# Designing a minibinder against a bacterial organic solvent tolerance-like N-terminal domain-containing protein

Target sequence: MLKPFSIIRSFLYLLIVFNASFASSLGESEKKEPVIITSQTLTADNKNNTAVFEGTVVAKSGDIAMYSDKMTVFYSEAEKKIAKIHAVGHVKVHKKETALFSDEAVYLNDDEKIIFTGNPKAVEGENVITGKEIIFYIRDDRAVVQGSRVILQNAKRLN

Starting binder: SERERRADYENGSLTVIESDDGFRVKVNIAGMDPEEAQEAVGLAQALALQAGRNPFLRVTADRIEARLTDDPDEELEVL

Predicted structure:
């Protein structure tokens, strides 16, 4: 039985002391639905203000769900909020009737959009749209396709 | 300088790396029994992202669950 918790407890006290000053500068700039992320592995990096999630990662907020092998959350120290989430590996995003797939995606918090790269595909009903890049604007439920476009079935109007 | 401290579990891991200007905490709960997973995640939460932007962490269905919010007044569930 190996339980090294005494070392971690001592380290925990030091952490609390070192970070007391950060709490005094917190402010709220924008209120949104919380992001719930699940994974097998979490790596939190205080120096770079990142959290890396690995192992069948799922992120949910409101009616949007994003899936990937790995997600990196970048926190903005200047704005005291999430700046972006970078998803890599078997990316799937689902909102209502729309599903988007790719190798890689970047969620930009301030812009409320998701940029899909690496064989991106958007599916809604029988309509399938592909290209080099798909940008999904969350507020408008609108996807914009860039680059060489292949329409495999009827495309929905993207206005 | 950089120091690494590691808790050796039969399954999974908790690793802390300290440097002059920060730290990194890695937790993997794959294969841990529930009590060990709760302890490891609770310690990781206390060490991670202290500037009031710490994810609220817990174990749900043998997975790490993090709740990320821009609301600094939300309380963490203590594990």
């Amino acid at each position: 039985m190996l339980k090294p918790f005494s070392i971690i407890r001592s380290f925990l006290y030091l952490l609390i002391v070192f970070n007391a000053s950060f709490a005094s500068s917190l402010g709220e700039s924008e209120k949104k639905e919380p992001v719930i992320i699940t994974s097998q592995t979490l790596t939190a990096d205080n120096k770079n203000n990142t959290a890396v999630f690995e192992g069948t990662v799922v992120a949910k907020s409101g009616d949007i769900a994003m899936y990937s092998d790995k997600m990196t959350v970048f926190y903005s120290e200047a704005e005291k909020k999430i700046a972006k989430i970078h998803a890599v590996g078997h990316v799937k995003v689902h909102k209502k009737e729309t599903a988007l797939f790719s190798d890689e995606a970047v969620y930009l918090n301030d812009d409320e959009k998701i940029i899909f790269t690496g064989n991106p595909k958007a599916v809604e009903g029988e309509n399938v749209i592909t290209g080099k890049e798909i940008i999904f604007y969350i507020r408008d439920d609108r996807a914009v396709v860039q680059g060489s476009r292949v329409i495999l079935q009827n495309a929905k109007r993207l206005n | 300088s950089e120091r690494e401290r590691r808790a050796d579990y039969e399954n999974g891991s908790l690793t802390v790396i300290e440097s002059d200007d920060g730290f990194r905490v890695k937790v993997n709960i794959a294969g841990m029994d529930p009590e060990e997973a709760q302890e490891a995640v609770g310690l990781a939460q206390a060490l991670a992202l202290q500037a009031g932007r710490n994810p609220f962490l817990r174990v749900t269905a043998d997975r790490i669950e993090a709740r990320l919010t821009d609301d600094p007044d939300e309380e963490l569930e203590v594990l």

All structures and outcomes here are computed predictions, and none has been checked by experiment.

## The flanking loops

Step 1 makes the change p.Arg53Met in a binder loop, where arginine rests against target Tyr75. The variant is predicted to bind far more tightly and becomes the template, the design on which subsequent changes are made. In a shifted pose, Met53 lies against target Ala44, Asp45 and Asn46, while the backbone of binder Ala51 gains a hydrogen bond to that asparagine. A flexible, uncharged side chain probably settles more easily on this patch.

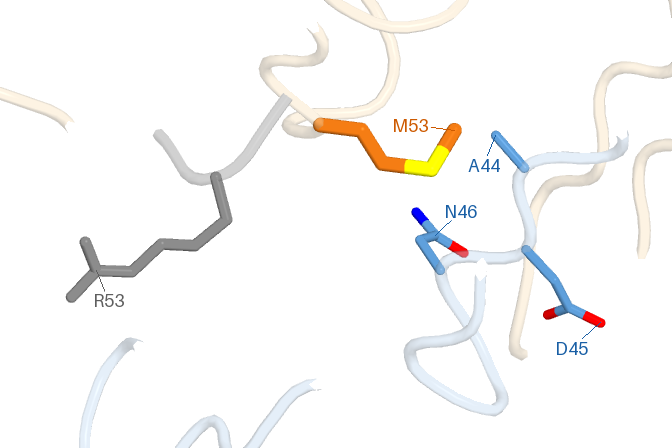
The change p.Arg53Met, with the old binder laid onto the new pose, the old side chain gray, the new one orange, and target Ala44, Asp45 and Asn46 blue. Only one of the repeated predictions is pictured each time, with dashes for its possible hydrogen bonds; the discussion ignores those that don't recur across predictions.

Step 2, p.Glu74Asp, shortens a loop residue that only grazes target Lys31. Predicted binding is greatly reduced. Asp74 has no steady partner, the pose moves, and binder Ile64 loses its packing on target Gln40. So faint an original contact hardly explains the size of the effect.

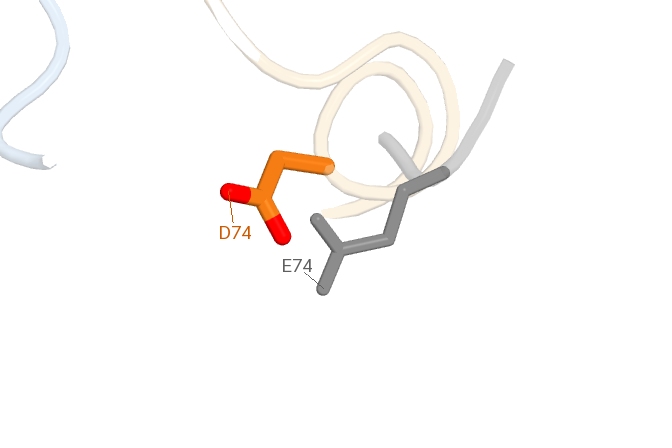
The change p.Glu74Asp, with the old binder laid onto the new pose and no target residue near enough to draw.

## The strand facing target residues 39–42

In step 3, p.Ile64Asn alters binder strand 5, where isoleucine pairs its backbone with target Ser39 and packs against Gln40, Thr41 and Leu42. This is expected to hurt badly. No reliable bound pose emerges, plausibly because a polar amide is a poor neighbor for the target leucine.

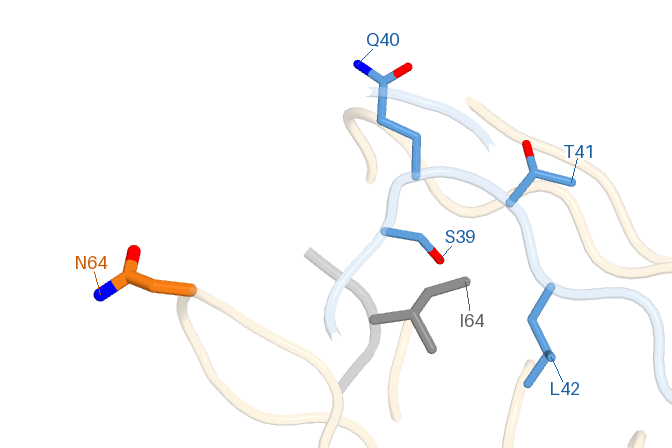
The p.Ile64Asn variant laid onto the earlier pose, with target Ser39 through Leu42.

Step 4 replaces the same isoleucine, with the same contacts, by its isomer: p.Ile64Leu. The variant is predicted to bind far worse, and it too cannot be placed with confidence. Hydrophobicity alone seems insufficient. Isoleucine branches at the beta carbon, which favors a strand and may also give the shape this site needs.

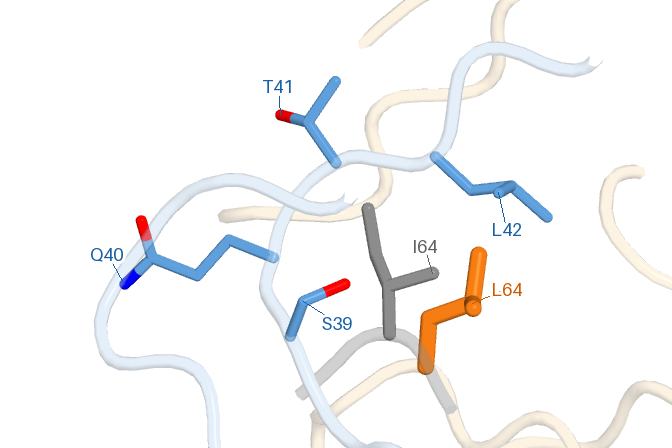
The change p.Ile64Leu beside target Ser39 through Leu42.

## The helix

Step 5 introduces p.Ala51Ser in binder helix 1, where the alanine backbone hydrogen-bonds to target Asn46. Predicted binding is sharply reduced. Serine only brushes Asn46, although binder Phe23 gains packing there and binder Arg24 forms a salt bridge with target Asp45. The lost hydrogen bond, or serine's lower helix propensity, may outweigh those gains.

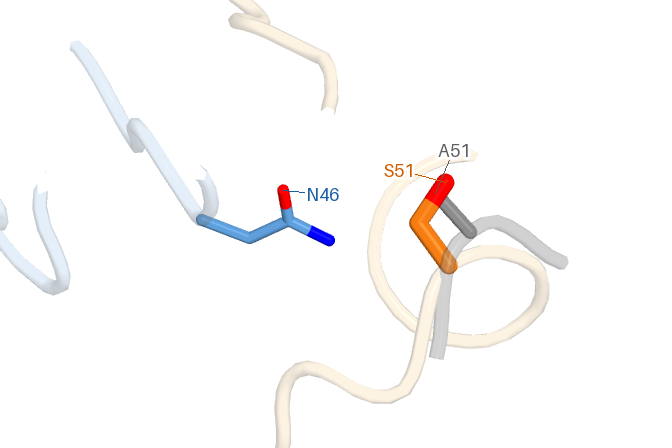
The change p.Ala51Ser beside target Asn46.

Step 6, p.Ala48Met, lengthens a residue of the same helix that has no lasting contact with the target. The change is expected to help and joins the template. Methionine reaches target Leu42 and Ala44, probably covering nonpolar surface that alanine is too short to touch.

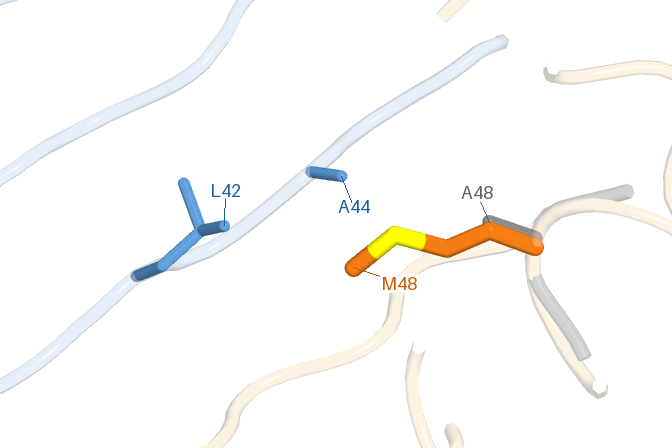
The change p.Ala48Met with target Leu42 and Ala44.

## Around target Asn46 and Lys47

At the start of binder strand 3, step 7 applies p.Gly22Ser to a glycine in marginal contact with target Asn46 and Lys47. Predicted binding is improved, so serine is carried forward. The pose adjusts: Ser22 takes over from binder Asp21 against Lys47, and binder Leu68 gains packing on target Val35. Replacing glycine may also steady the strand.

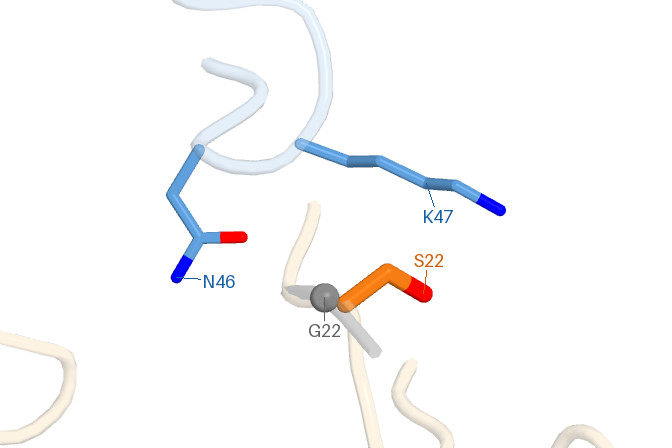
The change p.Gly22Ser with target Asn46 and Lys47.

Step 8, p.Ser22Asn, enlarges the serine that now leans on target Lys47. This variant is predicted to bind more weakly. Asparagine keeps that contact and adds a hydrogen bond to the lysine's backbone, but binder Phe23 loses one to target Asn46. The larger side chain may nudge its neighbor out of alignment.

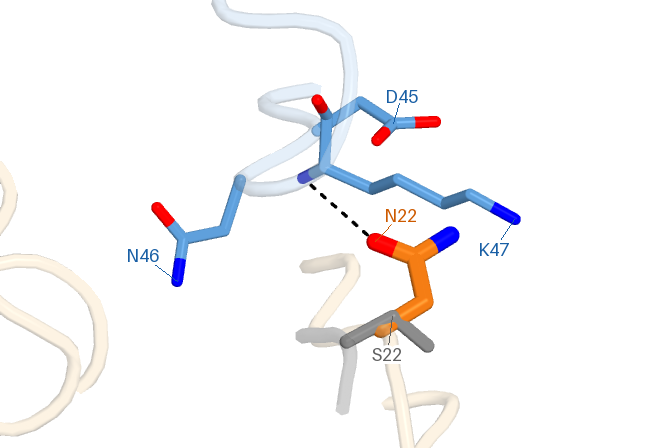
The change p.Ser22Asn with target Asp45, Asn46 and Lys47.

Step 9 tests p.Phe23Gln, at a position that holds target Asn46 through backbone hydrogen bonds. The change is expected to hurt. Those bonds survive, but in the shifted pose binder Met53 leaves target Ala44 and Asn46, and binder Ile29 loses its backbone pairing with target Gln40. New contacts from binder Asn28 and Leu47 apparently do not compensate, so the ring may help position the binder indirectly.

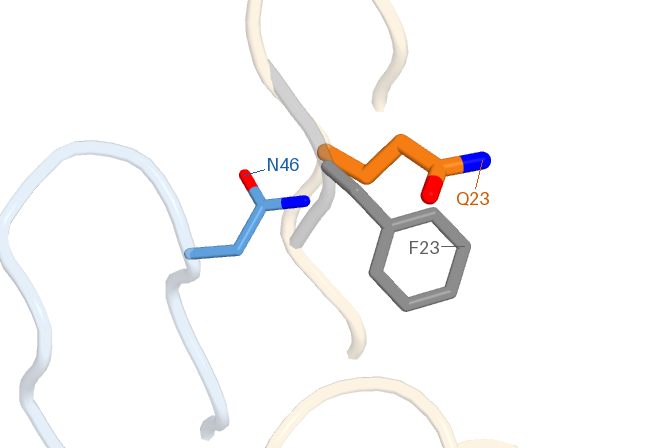
The change p.Phe23Gln beside target Asn46.

## Along the paired strands

In step 10, p.Glu65Lys reverses the charge of a strand 5 residue lying across target Ile36 and Thr38. Predicted binding is much reduced. Lysine finds no stable contact, and binder Ile64 and Leu68 each lose some packing. Charge may matter, though the glutamate has no salt bridge with the target to explain why.

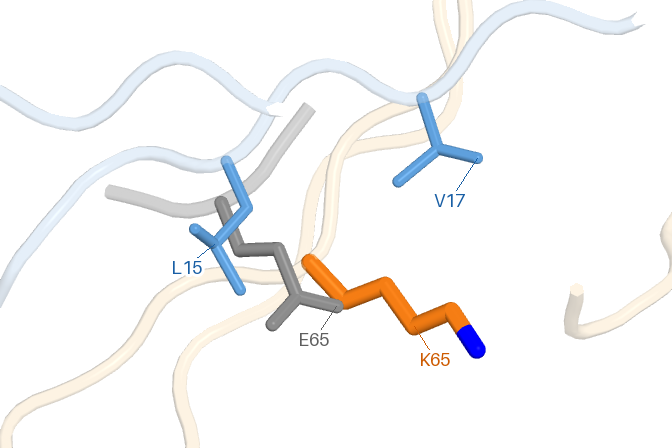
The change p.Glu65Lys, with the old binder laid onto the new pose and target Leu15 and Val17 drawn.

Step 11 makes p.Asn28Leu in strand 3, where asparagine both touches and hydrogen-bonds to target Thr41. The result is predicted to bind worse than the template. Leucine sits against target Gln40 instead, and packing rearranges elsewhere. Its inability to form the side-chain hydrogen bond is a likely cause.

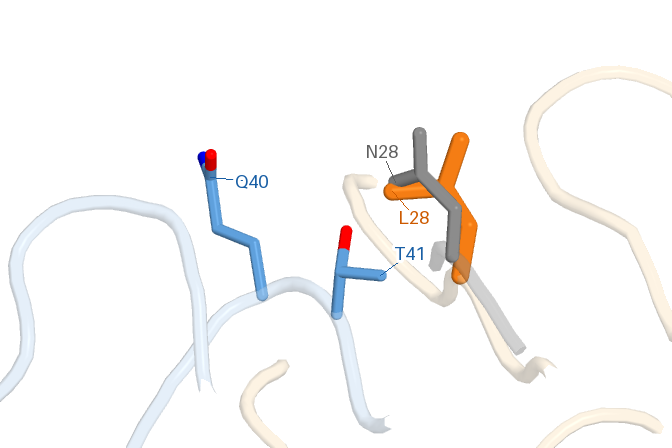
The change p.Asn28Leu with target Gln40 and Thr41.

Step 12, p.Lys26Glu, reverses a strand 3 charge that lies over target Thr41 and Thr43. Predicted binding is essentially unchanged, and the template keeps lysine. Glutamate retains only the Thr43 contact. Both threonines are neutral, which may be why either charge is tolerated.

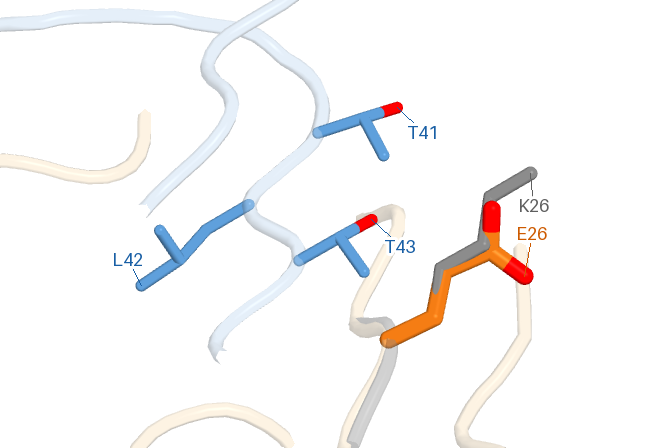
The change p.Lys26Glu with target Thr41, Leu42 and Thr43.

Next door, step 13 brings p.Val27Phe to a position whose backbone pairs with target Leu42. The variant is predicted to bind far more weakly, and no dependable pose is found. The ring is perhaps too bulky to let the strands pair, though there are no new contacts to confirm this.

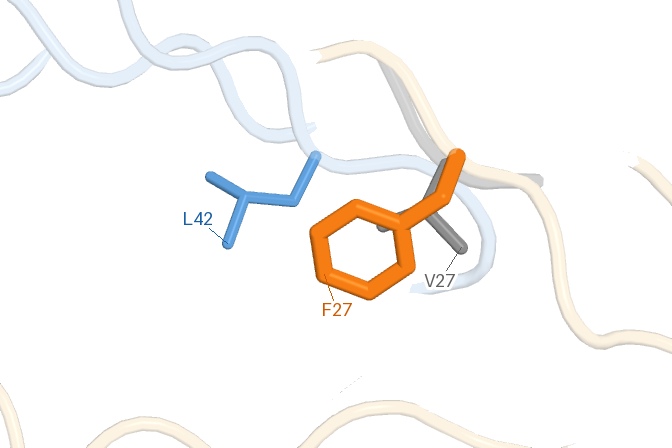
The change p.Val27Phe beside target Leu42.

Step 14 returns to the glutamate over target Ile36 and Thr38 with p.Glu65Arg. It is expected to hurt severely. Arginine makes no persistent contact, and hydrogen bonds from binder Asn28 to target Thr41 and from binder Arg63 to target Gly55 disappear. Together with step 10, this suggests that long, positive side chains suit position 65 poorly.

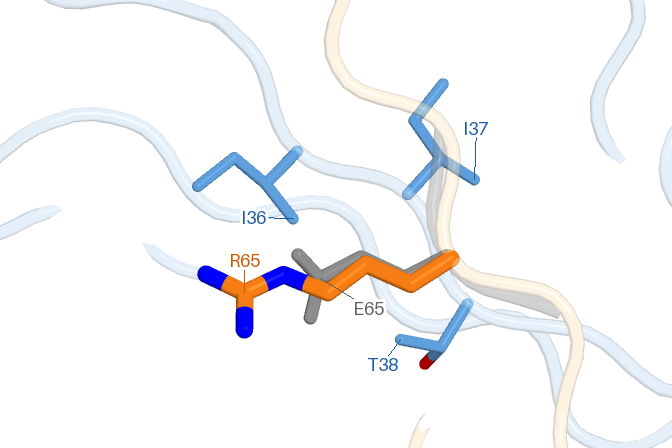
The change p.Glu65Arg near target Ile36, Ile37 and Thr38, with the old binder laid onto the new pose.

## Beside the target's Gly55–Thr56 loop

Step 15 is p.Arg63Leu in strand 5. The arginine packs against target Thr38, Ser39 and Thr56 and hydrogen-bonds to the backbones of Gly55 and Thr56. Predicted binding is strongly reduced. Leucine touches target Thr38, Ser39 and Gln40 but misses the loop, probably for lack of both reach and hydrogen-bond donors.

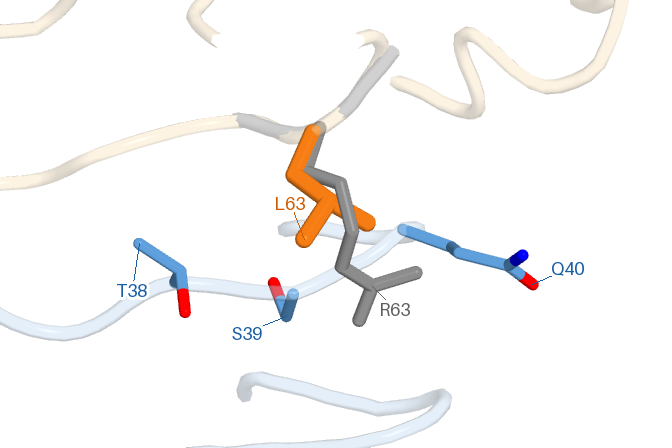
The change p.Arg63Leu near target Thr38, Ser39 and Gln40, with the old binder laid onto the new pose.

Step 16, p.Arg63Glu, puts an acid in place of the same loop-binding arginine. This design is predicted to bind much worse. Only the contact with target Thr38 remains, and binder Asn28 lets go of target Thr41, as it does in step 15. A carboxylate cannot donate hydrogen bonds to backbone carbonyls, so both results point toward the need for a long donor.

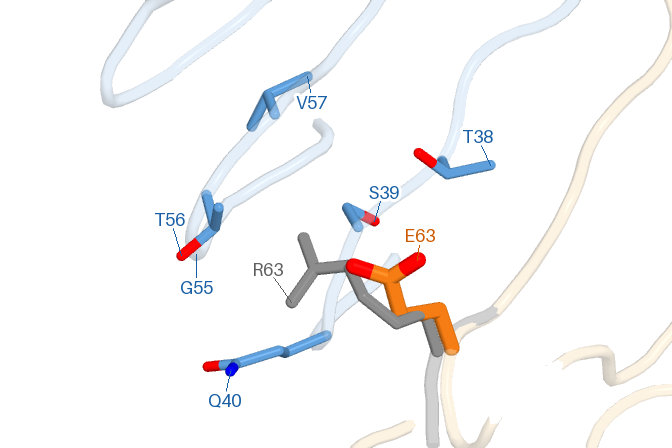
The change p.Arg63Glu with target Thr38 through Gln40 and Gly55 through Val57.

## Strand 3 and the loop beyond it

Step 17 makes p.Lys26Leu, replacing the lysine that spans target Thr41 and Thr43. Predicted binding is reduced. Leucine merely skims target Leu42 and Thr43, and binder Asn28 loses its hydrogen bond to Thr41. Since glutamate is tolerated, length and a polar tip seem more important here than the sign of the charge.

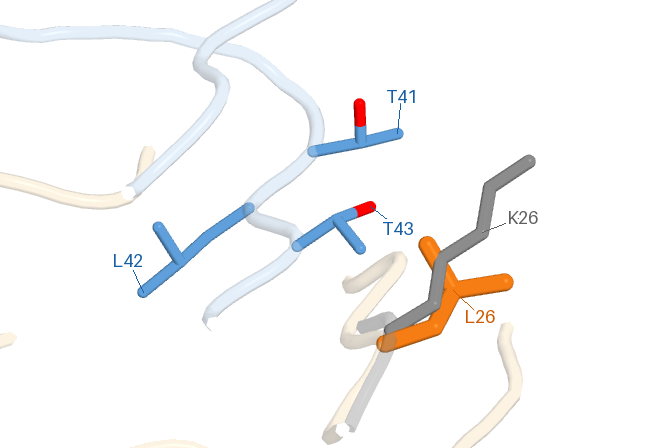
The change p.Lys26Leu with target Thr41, Leu42 and Thr43.

In step 18, p.Ala30Gly removes the methyl group of a loop residue that sits against target Gln40. The change is expected to hurt greatly. Glycine hardly reaches Gln40, and in the shifted pose binder Asn28, Ile64 and Leu68 also lose contacts. Lost packing and a looser loop may both contribute.

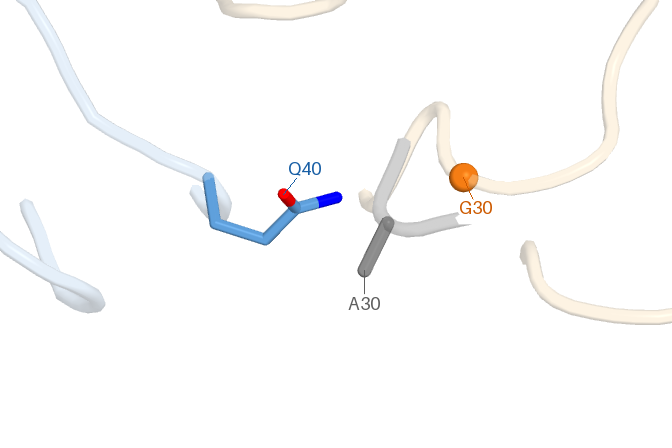
The change p.Ala30Gly beside target Gln40.

## The whole interface

The best design is the template from step 7, carrying p.Gly22Ser + p.Ala48Met + p.Arg53Met. It is predicted to bind far more tightly than the starting binder, and its interface is modelled with confidence.

Final binder: SERERRADYENGSLTVIESDDSFRVKVNIAGMDPEEAQEAVGLAQALMLQAGMNPFLRVTADRIEARLTDDPDEELEVL

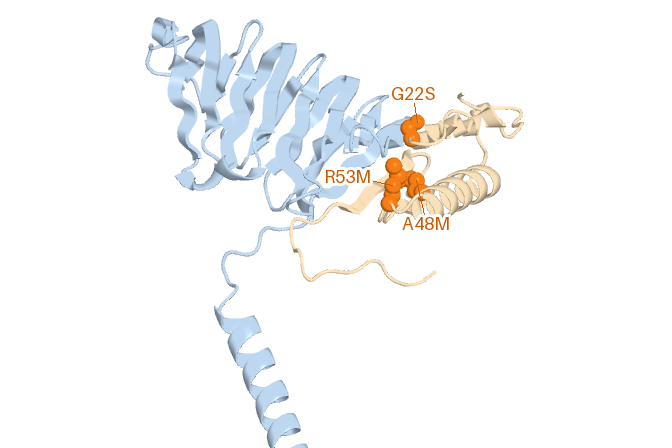
The final complex, with the target pale blue, the binder pale orange and the side chains that differ from the start as orange spheres.

The predictions favor a binder that pairs backbone to backbone with the target along two stretches: strand 3 and the following loop with target Gln40 to Asn46, and strand 5 with target Val35 to Ser39. On that frame, they favor methionines at binder positions 48 and 53 to cover the area around target Ala44, beta-branched Val27 and Ile64, and small residues in Ser22, Ala30 and Ala51. The binder's polar side chains are best matched as Arg63 to the target loop backbone, Asn28 to target Thr41, and lysine or glutamate at position 26 over the target's threonines. Binder Phe23, Glu65 and Glu74 are worth keeping, although their contacts explain less.

On the binder, the predictions argue against an aromatic ring at 27, positive charge at 65, asparagine at 22, glycine at 30, serine at 51, and leucine in place of the polar residues at 26, 28 or 63. They also disfavor an acid at 63 and, at 64, even a swap as mild as isoleucine to leucine.